A phenylalanine sits on a strand of the target, among the many arginines and lysines of the site this binder covers. The target is a sugar fermentation stimulation protein homolog from Desulfurobacteriaceae, and the binder is a helical minibinder of 77 residues. Every structure and outcome here is predicted by computer, and none has been measured.

Target sequence: MRFRSPFKVLDLKEEFGQLTFGTFVERLNRFVVLLLVNGELKKAHLSDTGRLRELLVEGAPLLLAPNPRGKLDYKVVAVKSGGEWVLINTQVHPKIAQGLIEAGCLGFKPKEILREVKRGRSRIDFLIDGDFYLEVKGCNLVKEGVCLFPDAPTERGRKHLEELIRLKREGFRAGVLFLAFRSCFSLRPNAETDSAFAEVFSEAKLSGVDFFAFRLVLKPLSGEVWAVEEIPV

Starting binder: NEENELIEILLEILAEMIANRINGEVIGDEYREAIDENAEQIEEMAEDAGNKEALKIVRKLARIYRDHDDDDDDDDN

Co-folded model of the target and the binder:
């Protein structure tokens, strides 16, 4: 049984400490944003490598975590868009994924979960029960109710799919777990942005690589992240 | 100038990300990808700016990261 009912998968206050609201001003580059907190200009680290063009617009509310060890004032955790709080911090994706795996969302209860497993020259996010290799990807782009991955061209993502296909040929199970932080009715590859990725995605599906997608909802005041539904891939 | 100030901020971010990865505090391919993309971006910016010190630093950080990520078997010590 894959998904039965909503459950809390992560507590962001436990991960990051006290969360603070801010207002997006400008993206200085992929990793640094300018924002306002209580009317003061601040800088924050953004670890999500996506373009995020529709989310990071001037005036958008931000959810921020402390950045006690760095020079920047904050880490960006989420942005509000279209009435939803969209998590845009890749740092927590493996913990969310592990919570989904442990809950049996892949269709079975795992006996063993290994993380960061080397396979040849590749490092794969999870190896479950010694025979199921799993990659994890966040998904924040939605067009016309469809979640689309990737947000930007991704040679790295294509190469990972090719490795998963090879693993299937070698007799392993292999899959991709998508973390969807926006409401959508299905998840598909973004052929408009990366046609090569979309072609390999189709090949991976035909080869028997498994694809999972779950919708994650962030409650900004409590810092809770909830798994709320499975999305068809 | 502003570009060199941003390069310094990005170098601090890169160093922090590599440390978090090395210490095992953050895992996952997306985080490794962000490290690689930050290093690539800094190198390009430093080359365009003629900032030889930043080029030396980013290349050193990238070597430290690659050496650790490729030899992730410190438990053999």
């Amino acid at each position: 049984m894959r998904f039965r009912s909503p459950f809390k998968v992560l507590d962001l206050k436990e991960e990051f400490g006290q969360l603070t609201f801010g207002t997006f001003v400008e993206r200085l580059n992929r990793f640094v944003v300018l924002l306002l907190v209580n009317g003061e200009l601040k800088k924050a680290h953004l670890s999500d490598t996506g373009r995020l063009r529709e989310l990071l617009v001037e005036g958008a509310p931000l959810l921020l975590a402390p950045n006690p060890r760095g020079k920047l004032d904050y880490k960006v955790v989420a942005v509000k868009s279209g009435g939803e709080w969209v998590l845009i911090n890749t740092q927590v994706h493996p913990k969310i994924a592990q919570g989904l795996i442990e809950a049996g969302c892949l269709g079975f209860k795992p006996k063993e979960i290994l993380r960061e497993v080397k396979r040849g020259r590749s490092r794969i996010d999870f190896l479950i029960d010694g025979d199921f290799y799993l990659e994890v990807k966040g998904c924040n782009l939605v067009k016309e109710g469809v979640c689309l991955f990737p947000d930007a061209p991704t040679e790295r993502g294509r190469k990972h799919l090719e490795e998963l296909i090879r693993l299937k040929r070698e007799g392993f199970r292999a899959g991709v777990l998508f973390l969807a932080f926006r409401s959508c009715f299905s998840l598909r590859p973004n052929a408009e942005t990366d046609s090569a990725f979309a072609e390999v995605f189709s090949e991976a599906k035909l080869s028997g690589v498994d694809f999972f997608a779950f919708r994650l909802v962030l409650k900004p005041l409590s810092g809770e992240v909830w798994a709320v539904e499975e999305i068809p891939v | 100038n502003e570009e060199n100030e941003l390069i310094e901020i990005l170098l601090e971010i890169l160093a922090e990300m590599i440390a978090n990865r090395i210490n095992g505090e953050v895992i996952g391919d997306e985080y490794r990808e962000a490290i690689d993309e930050n290093a690539e971006q800094i190198e390009e910016m430093a080359e365009d700016a003629g900032n030889k010190e930043a080029l030396k630093i980013v290349r050193k950080l990238a070597r430290i990261y690659r050496d650790h990520d490729d030899d992730d078997d410190d438990d053999d010590n």

Each design makes replacements in the best design so far, initially the starting binder.

Problem: Binder Ile13, in the first helix, rests against target His45 and Leu72, while loop residue Gly28 makes a backbone hydrogen bond to target Glu116. What does I13Q+G28H do?

Solution: The pair is computed to be strongly unfavorable, and the binder can no longer be placed reliably. Glutamine may spoil a hydrophobic contact, or histidine may crowd the loop.

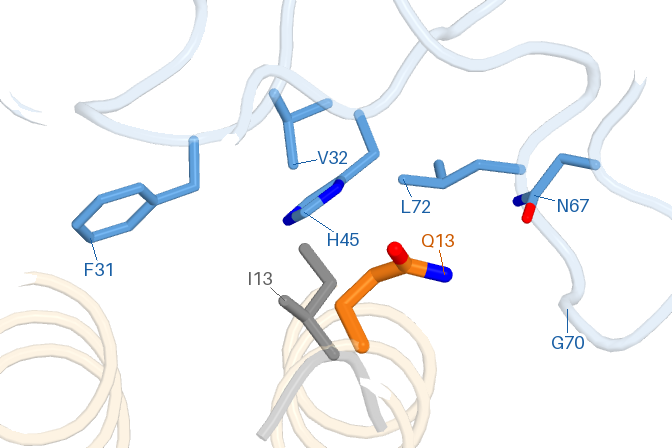
I13Q near target His45 and Leu72, with the old side chain gray, the new one orange and target residues blue. Throughout, dashed lines are the polar contacts of just the one model drawn; the text follows the consensus of the predictions, so the two can differ.

Problem: Binder loop residues Val26 and Asp72 touch target Gln91 and, faintly, Lys118. Glu30, in the binder's second helix, contacts target Thr90 and Lys137 and hydrogen-bonds to His93 and the Gly138 backbone. How does V26G+E30F+D72E fare?

Solution: This design is computed to be highly unfavorable, with no dependable docked structure. Phenylalanine cannot make glutamate's hydrogen bonds, though a loop loosened by glycine could also be responsible.

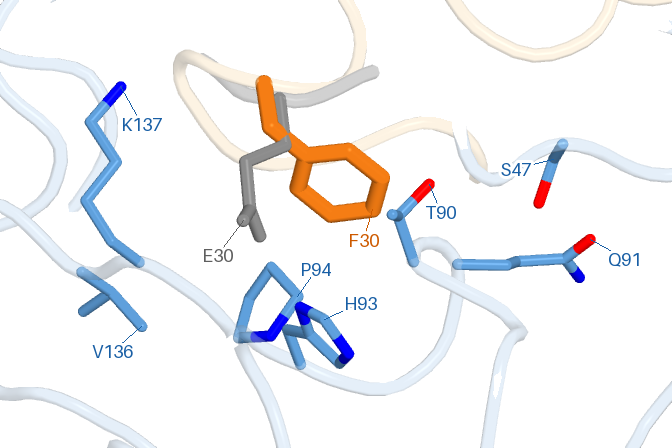
E30F, laid onto the earlier design's pose, near target Thr90, His93 and Lys137.

Problem: Binder Arg32, in the second helix, forms a salt bridge with target Glu116 and lies against the like-charged Arg123, bonding to its backbone. What follows from R32F?

Solution: Alone, this replacement is computed to be strongly unfavorable. The binder's placement becomes uncertain, suggesting that arginine's polar contacts outweigh any repulsion.

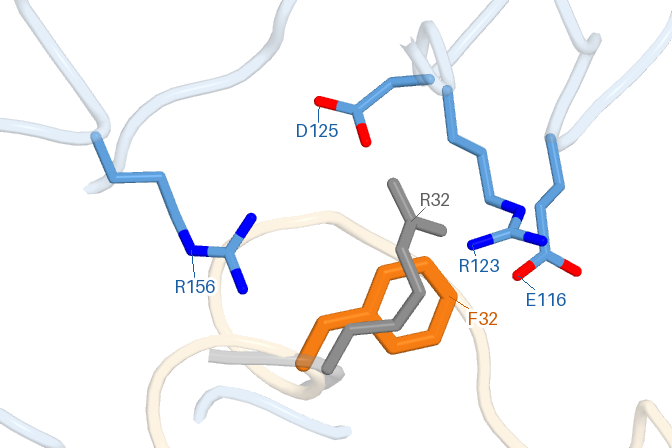
R32F among target Glu116, Arg123 and Asp125.

Problem: Binder Glu12, in the first helix, leans on target Lys71. What happens with E12D?

Solution: The change is computed to be favorable and is kept. Asp12 preserves the contact and adds a hydrogen bond to that lysine's backbone, probably because the shorter side chain fits there better.

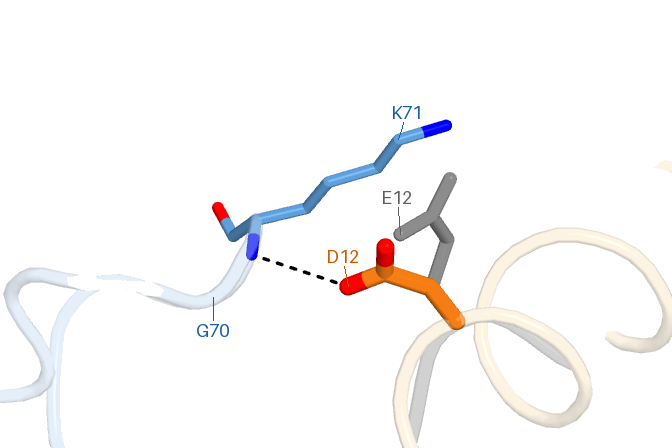
E12D beside target Gly70 and Lys71.

Problem: Binder Arg21, in the first helix, pairs with target Glu116 near the positive Arg123. Binder Asp29, in the second, forms salt bridges with target Lys137 and Arg156 and hydrogen bonds with His160 and, through its backbone, Asp125. What about R21Y+D29S?

Solution: Together they are computed to be favorable, and both carry forward. Tyr21 lies against target Glu116 and hydrogen-bonds to it. Ser29 keeps the backbone bond and adds bonds to target Asp125 and Glu135, while binder Glu37 and Glu40 take up target Arg156. Relief of repulsion or a hydroxyl suited to acidic neighbors could explain the gain.

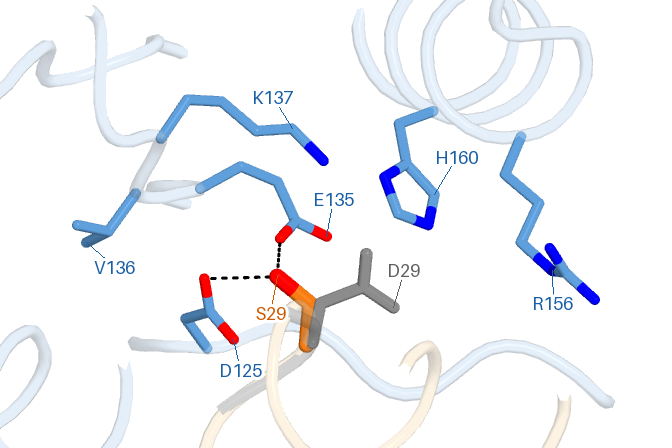
D29S near target Asp125, Glu135, Lys137 and Arg156.

Problem: Binder Glu37, in the second helix, bridges target Arg30 and Arg156 and hydrogen-bonds to Thr49. Does E37D matter?

Solution: It is computed to be neutral and is not kept. Asp37 loses the threonine but reaches both arginines, so the charge may be enough.

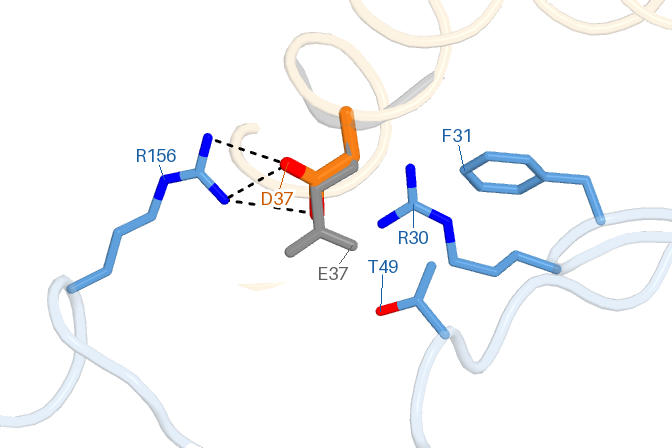
E37D with target Arg30, Thr49 and Arg156.

Problem: In the second helix, binder Tyr31 touches target Gln91, and binder Arg32 now pairs with target Glu116 and Asp125. What does Y31R+R32H bring?

Solution: The result is computed to be very unfavorable. Arg31 hydrogen-bonds to target Ser47, and His32 to target Glu116 and Arg123, but the salt bridges vanish. Their loss is a plausible cause, consistent with R32F, although Y31R may contribute.

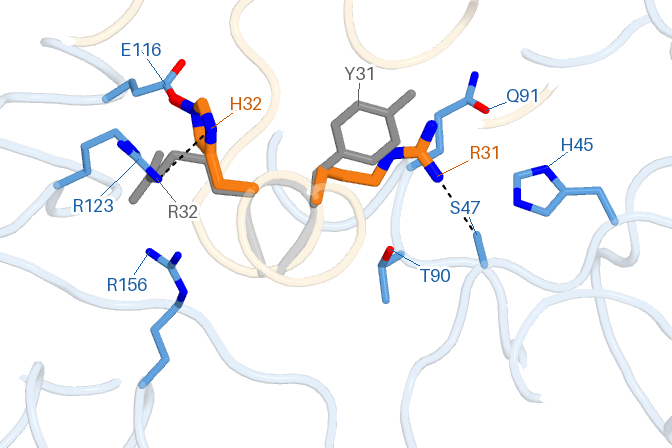
Y31R+R32H near target Ser47, Gln91, Glu116 and Arg123.

Problem: Binder Glu30 bonds to target His93 and Gly138. Further along its helix, Glu33 and Glu40 pair with target Lys137 and Arg156, respectively. How does E30P+E33T+E40K compare?

Solution: It is computed to be strongly unfavorable. Pro30 touches target Thr90 and His93 without the hydrogen bonds, Thr33 bonds to target Arg156, and Lys40 finds no lasting partner. Removing acids from a basic site probably hurts, and proline may disturb the backbone.

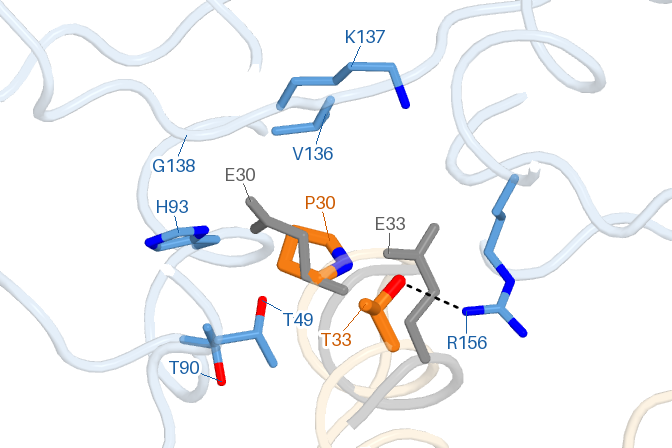
E30P+E33T near target His93, Lys137 and Arg156.

Problem: Beyond binder Glu30 and its hydrogen bonds, Ala34 grazes target Phe31, Ser47 and Thr49, and binder Asp36 grazes target Arg156. What comes of E30K+A34H+D36Q?

Solution: This combination is computed to be highly unfavorable. His34 gains hydrogen bonds to target Ser47, Thr49 and Thr90, and Gln36 to target Arg156, yet Lys30 retains only target Thr90. Reversing the charge near target Lys137 may cost more than the new bonds repay, though that replacement is not isolated.

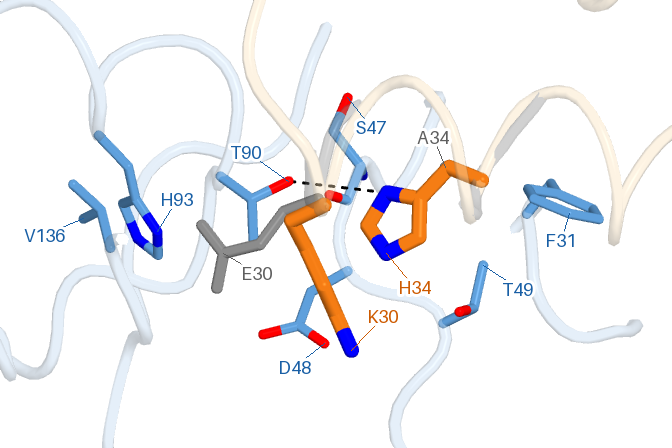
E30K+A34H near target Ser47, Thr49, Thr90 and His93.

Problem: Binder Gln41, in the second helix, hydrogen-bonds to target Asn29. Binder Asp69, in the third, has a salt bridge to target Arg123 and backbone bonds to it and Lys118. What does Q41N+D69E change?

Solution: The pair is computed to be neutral and is set aside. Only the backbone bond to the arginine goes, and similar chemistry seems to preserve the rest.

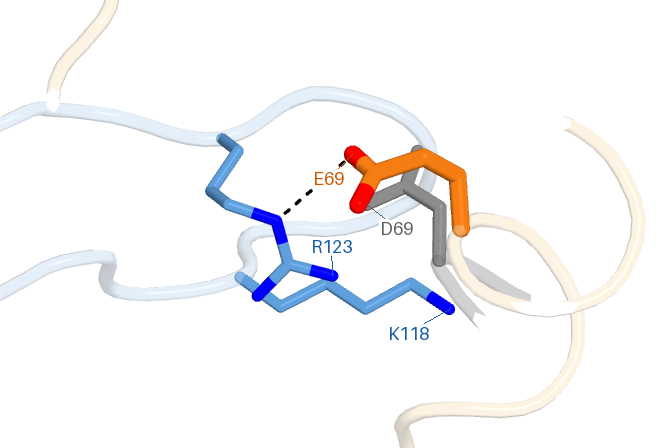
D69E beside target Lys118 and Arg123.

Problem: Binder Glu16, in the first helix, brushes target Asn67, Gly70 and Lys75. Binder Gln41 and Asp69 still engage target Asn29 and Arg123. How does E16H+Q41L+D69M turn out?

Solution: Computed to be favorable, this becomes the best design so far. His16 lies against target Arg69 and bonds to its backbone, Leu41 covers target Asn29 and Phe31, and Met69 trades a salt bridge for packing along target Arg123. A closer surface fit may be the reason, but no single replacement can take the credit.

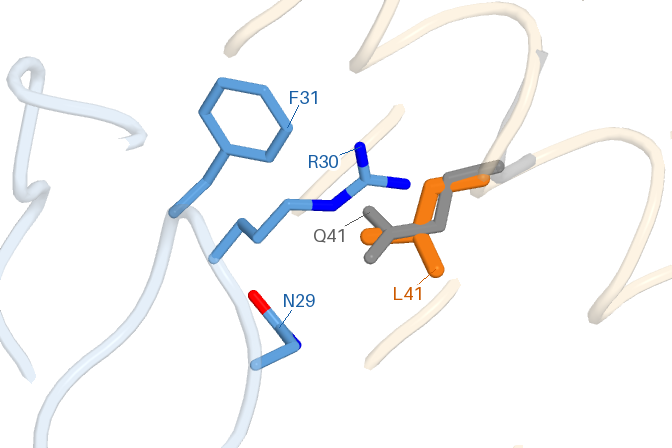
Q41L beside target Asn29 and Phe31.

Problem: Binder Glu37 now touches target Phe31 as well as Arg30, Thr49 and Arg156. Binder Arg59, in the third helix, has no consistent target partner. What about E37D+R59K?

Solution: The design is computed to be neutral and is dropped. Asp37 holds only target Phe31 and Arg156, and Lys59 stays unengaged, so the lost contacts appear dispensable.

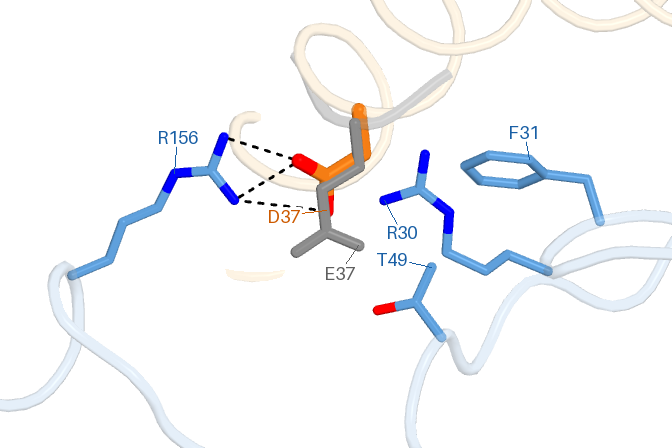
E37D with target Arg30, Phe31 and Arg156.

Problem: Binder Asp70, in the third helix, just reaches target Lys118. What is the effect of D70N?

Solution: It is computed to make no real difference, so aspartate stays. Asn70 merely skims target Arg121, suggesting a peripheral position.

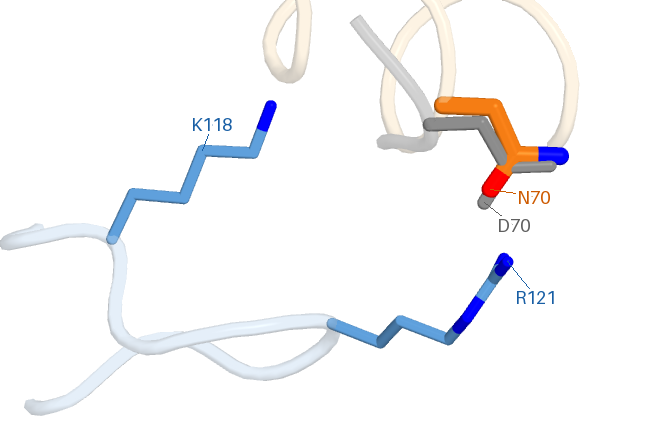
D70N near target Lys118 and Arg121.

Problem: In the binder's second helix, Glu33 now pairs with target Arg156, and Asn38 rests on target Phe31. How does E33D+N38V do?

Solution: These replacements are computed to be neutral and are not adopted. Asp33 touches the arginine without a salt bridge and bonds to target His160, perhaps an even trade. Val38 keeps the ring contact.

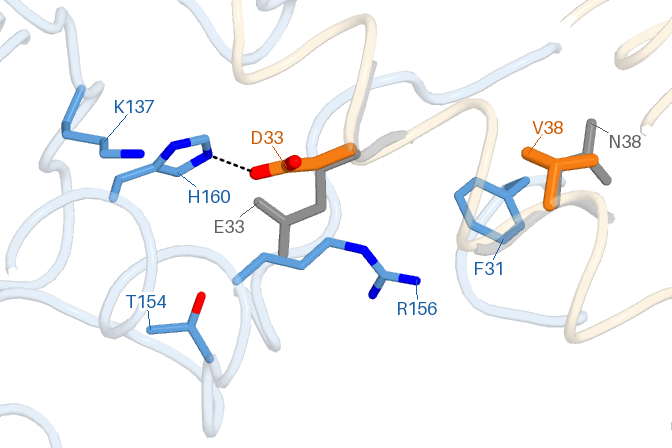
E33D+N38V near target Phe31, Arg156 and His160.

Problem: Binder Asp36 and Glu37 both pair with target Arg156, while binder Asn38 meets target Phe31. What does D36E+E37D+N38V yield?

Solution: The outcome is computed to be neutral, leaving the best design so far in place. Those contacts all survive, which may be why Asp37 can let go of target Arg30 and Thr49.

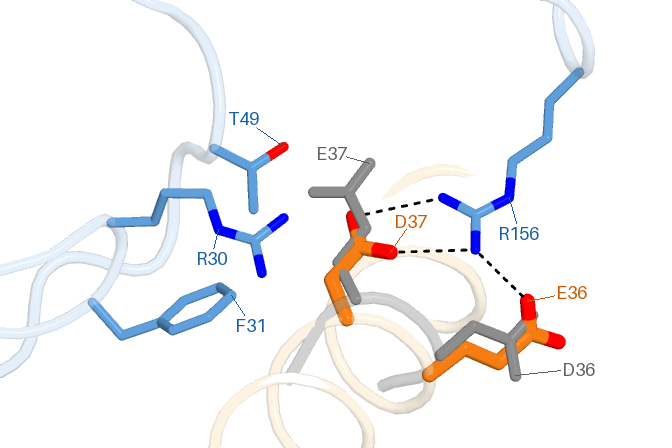
D36E+E37D with target Arg30, Phe31 and Arg156.

Problem: Binder Glu33 lies along target Arg156 in a salt bridge. What does E33D do alone?

Solution: It too is computed to be neutral and is not kept. Asp33 keeps the contact but loses the bridge, possibly because neighboring acids make it expendable.

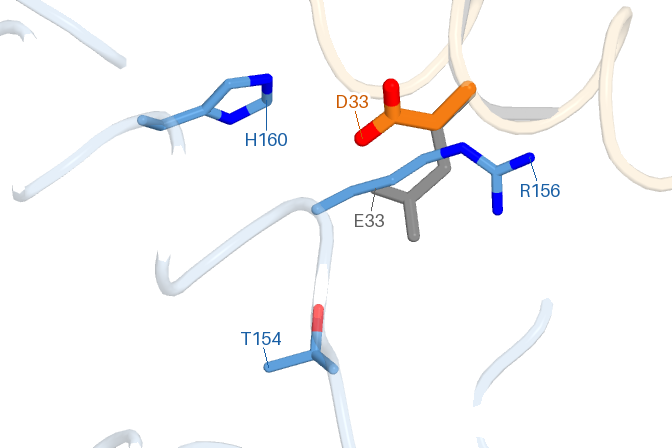
E33D near target Thr154, Arg156 and His160.

Problem: Binder Glu40 also forms a salt bridge with target Arg156. How does E40V fare?

Solution: Valine is computed to be neutral here, and glutamate remains. Val40 makes no persistent target contact, but the arginine probably has enough acidic partners without it.

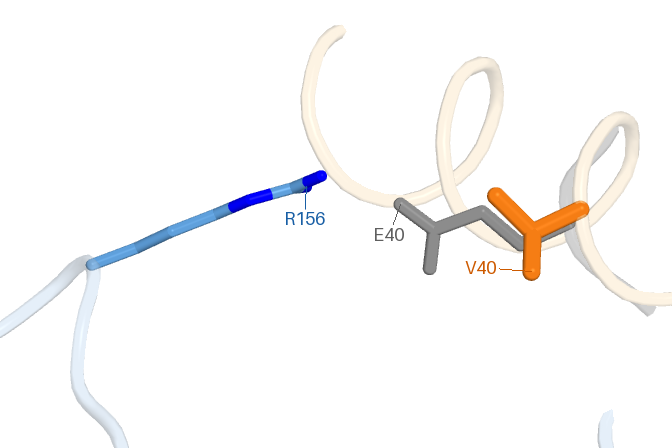
E40V beside target Arg156.

Problem: In the binder's loops, Glu25 pairs with target Arg69, Asp71 makes a backbone bond to target Lys118, and Asp72 brushes that lysine. What results from E25R+D71E+D72N?

Solution: The set is computed to be neutral and is not carried forward. Arg25 faces a like charge, Glu71 disengages, and Asn72 stays marginal. Binder Asp73 gains a salt bridge to target Lys118, which may offset the losses.

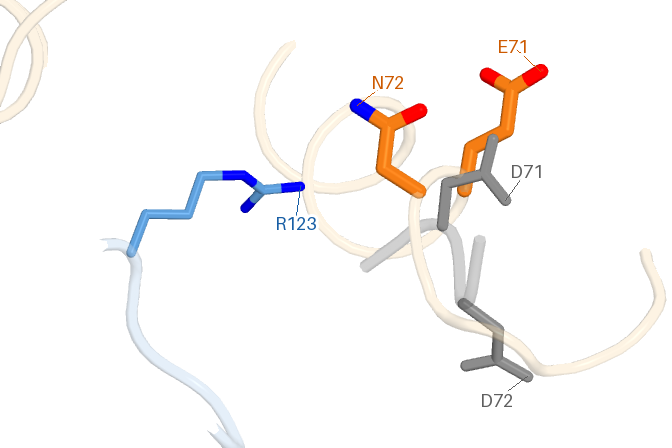
D71E+D72N near target Arg123, with the old binder laid onto the new pose.

The best design overall carries E12D+E16H+R21Y+D29S+Q41L+D69M. It is computed to be far more favorable than the start, with a confidently predicted interface.

Final binder: NEENELIEILLDILAHMIANYINGEVIGSEYREAIDENAELIEEMAEDAGNKEALKIVRKLARIYRDHMDDDDDDDN

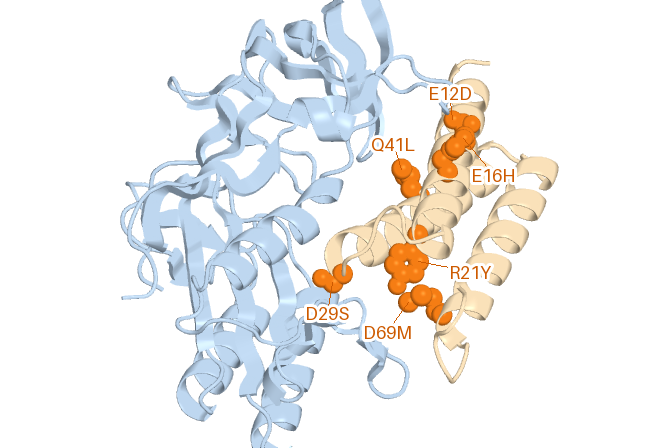
The whole final complex, with the target pale blue, the binder pale orange and side chains that differ from the start as orange spheres.

The predictions favor a binder anchored by the loop and turn that begin its second helix. Arg32, paired with target Glu116 and Asp125, has the clearest support. Glu30, bonded to target His93 and Gly138, also looks important, since every design replacing it fares far worse, although always with other changes. On similarly indirect evidence, keep binder Ile13 and Gly28.

Around this center, the predictions favor a short acid at binder position 12, tyrosine at 21 together with serine at 29 facing the target's acids, and the combination of histidine at 16, leucine at 41 against target Phe31, and methionine at 69 along target Arg123. Binder acids at 33, 36, 37 and 40 surround target Arg156, but tolerate changes in length or the loss of the charge at 40. The acidic tail appears similarly forgiving. Avoid exchanging the central charged residues for aromatic rings, proline or the opposite charge, even when the model shows new hydrogen bonds nearby.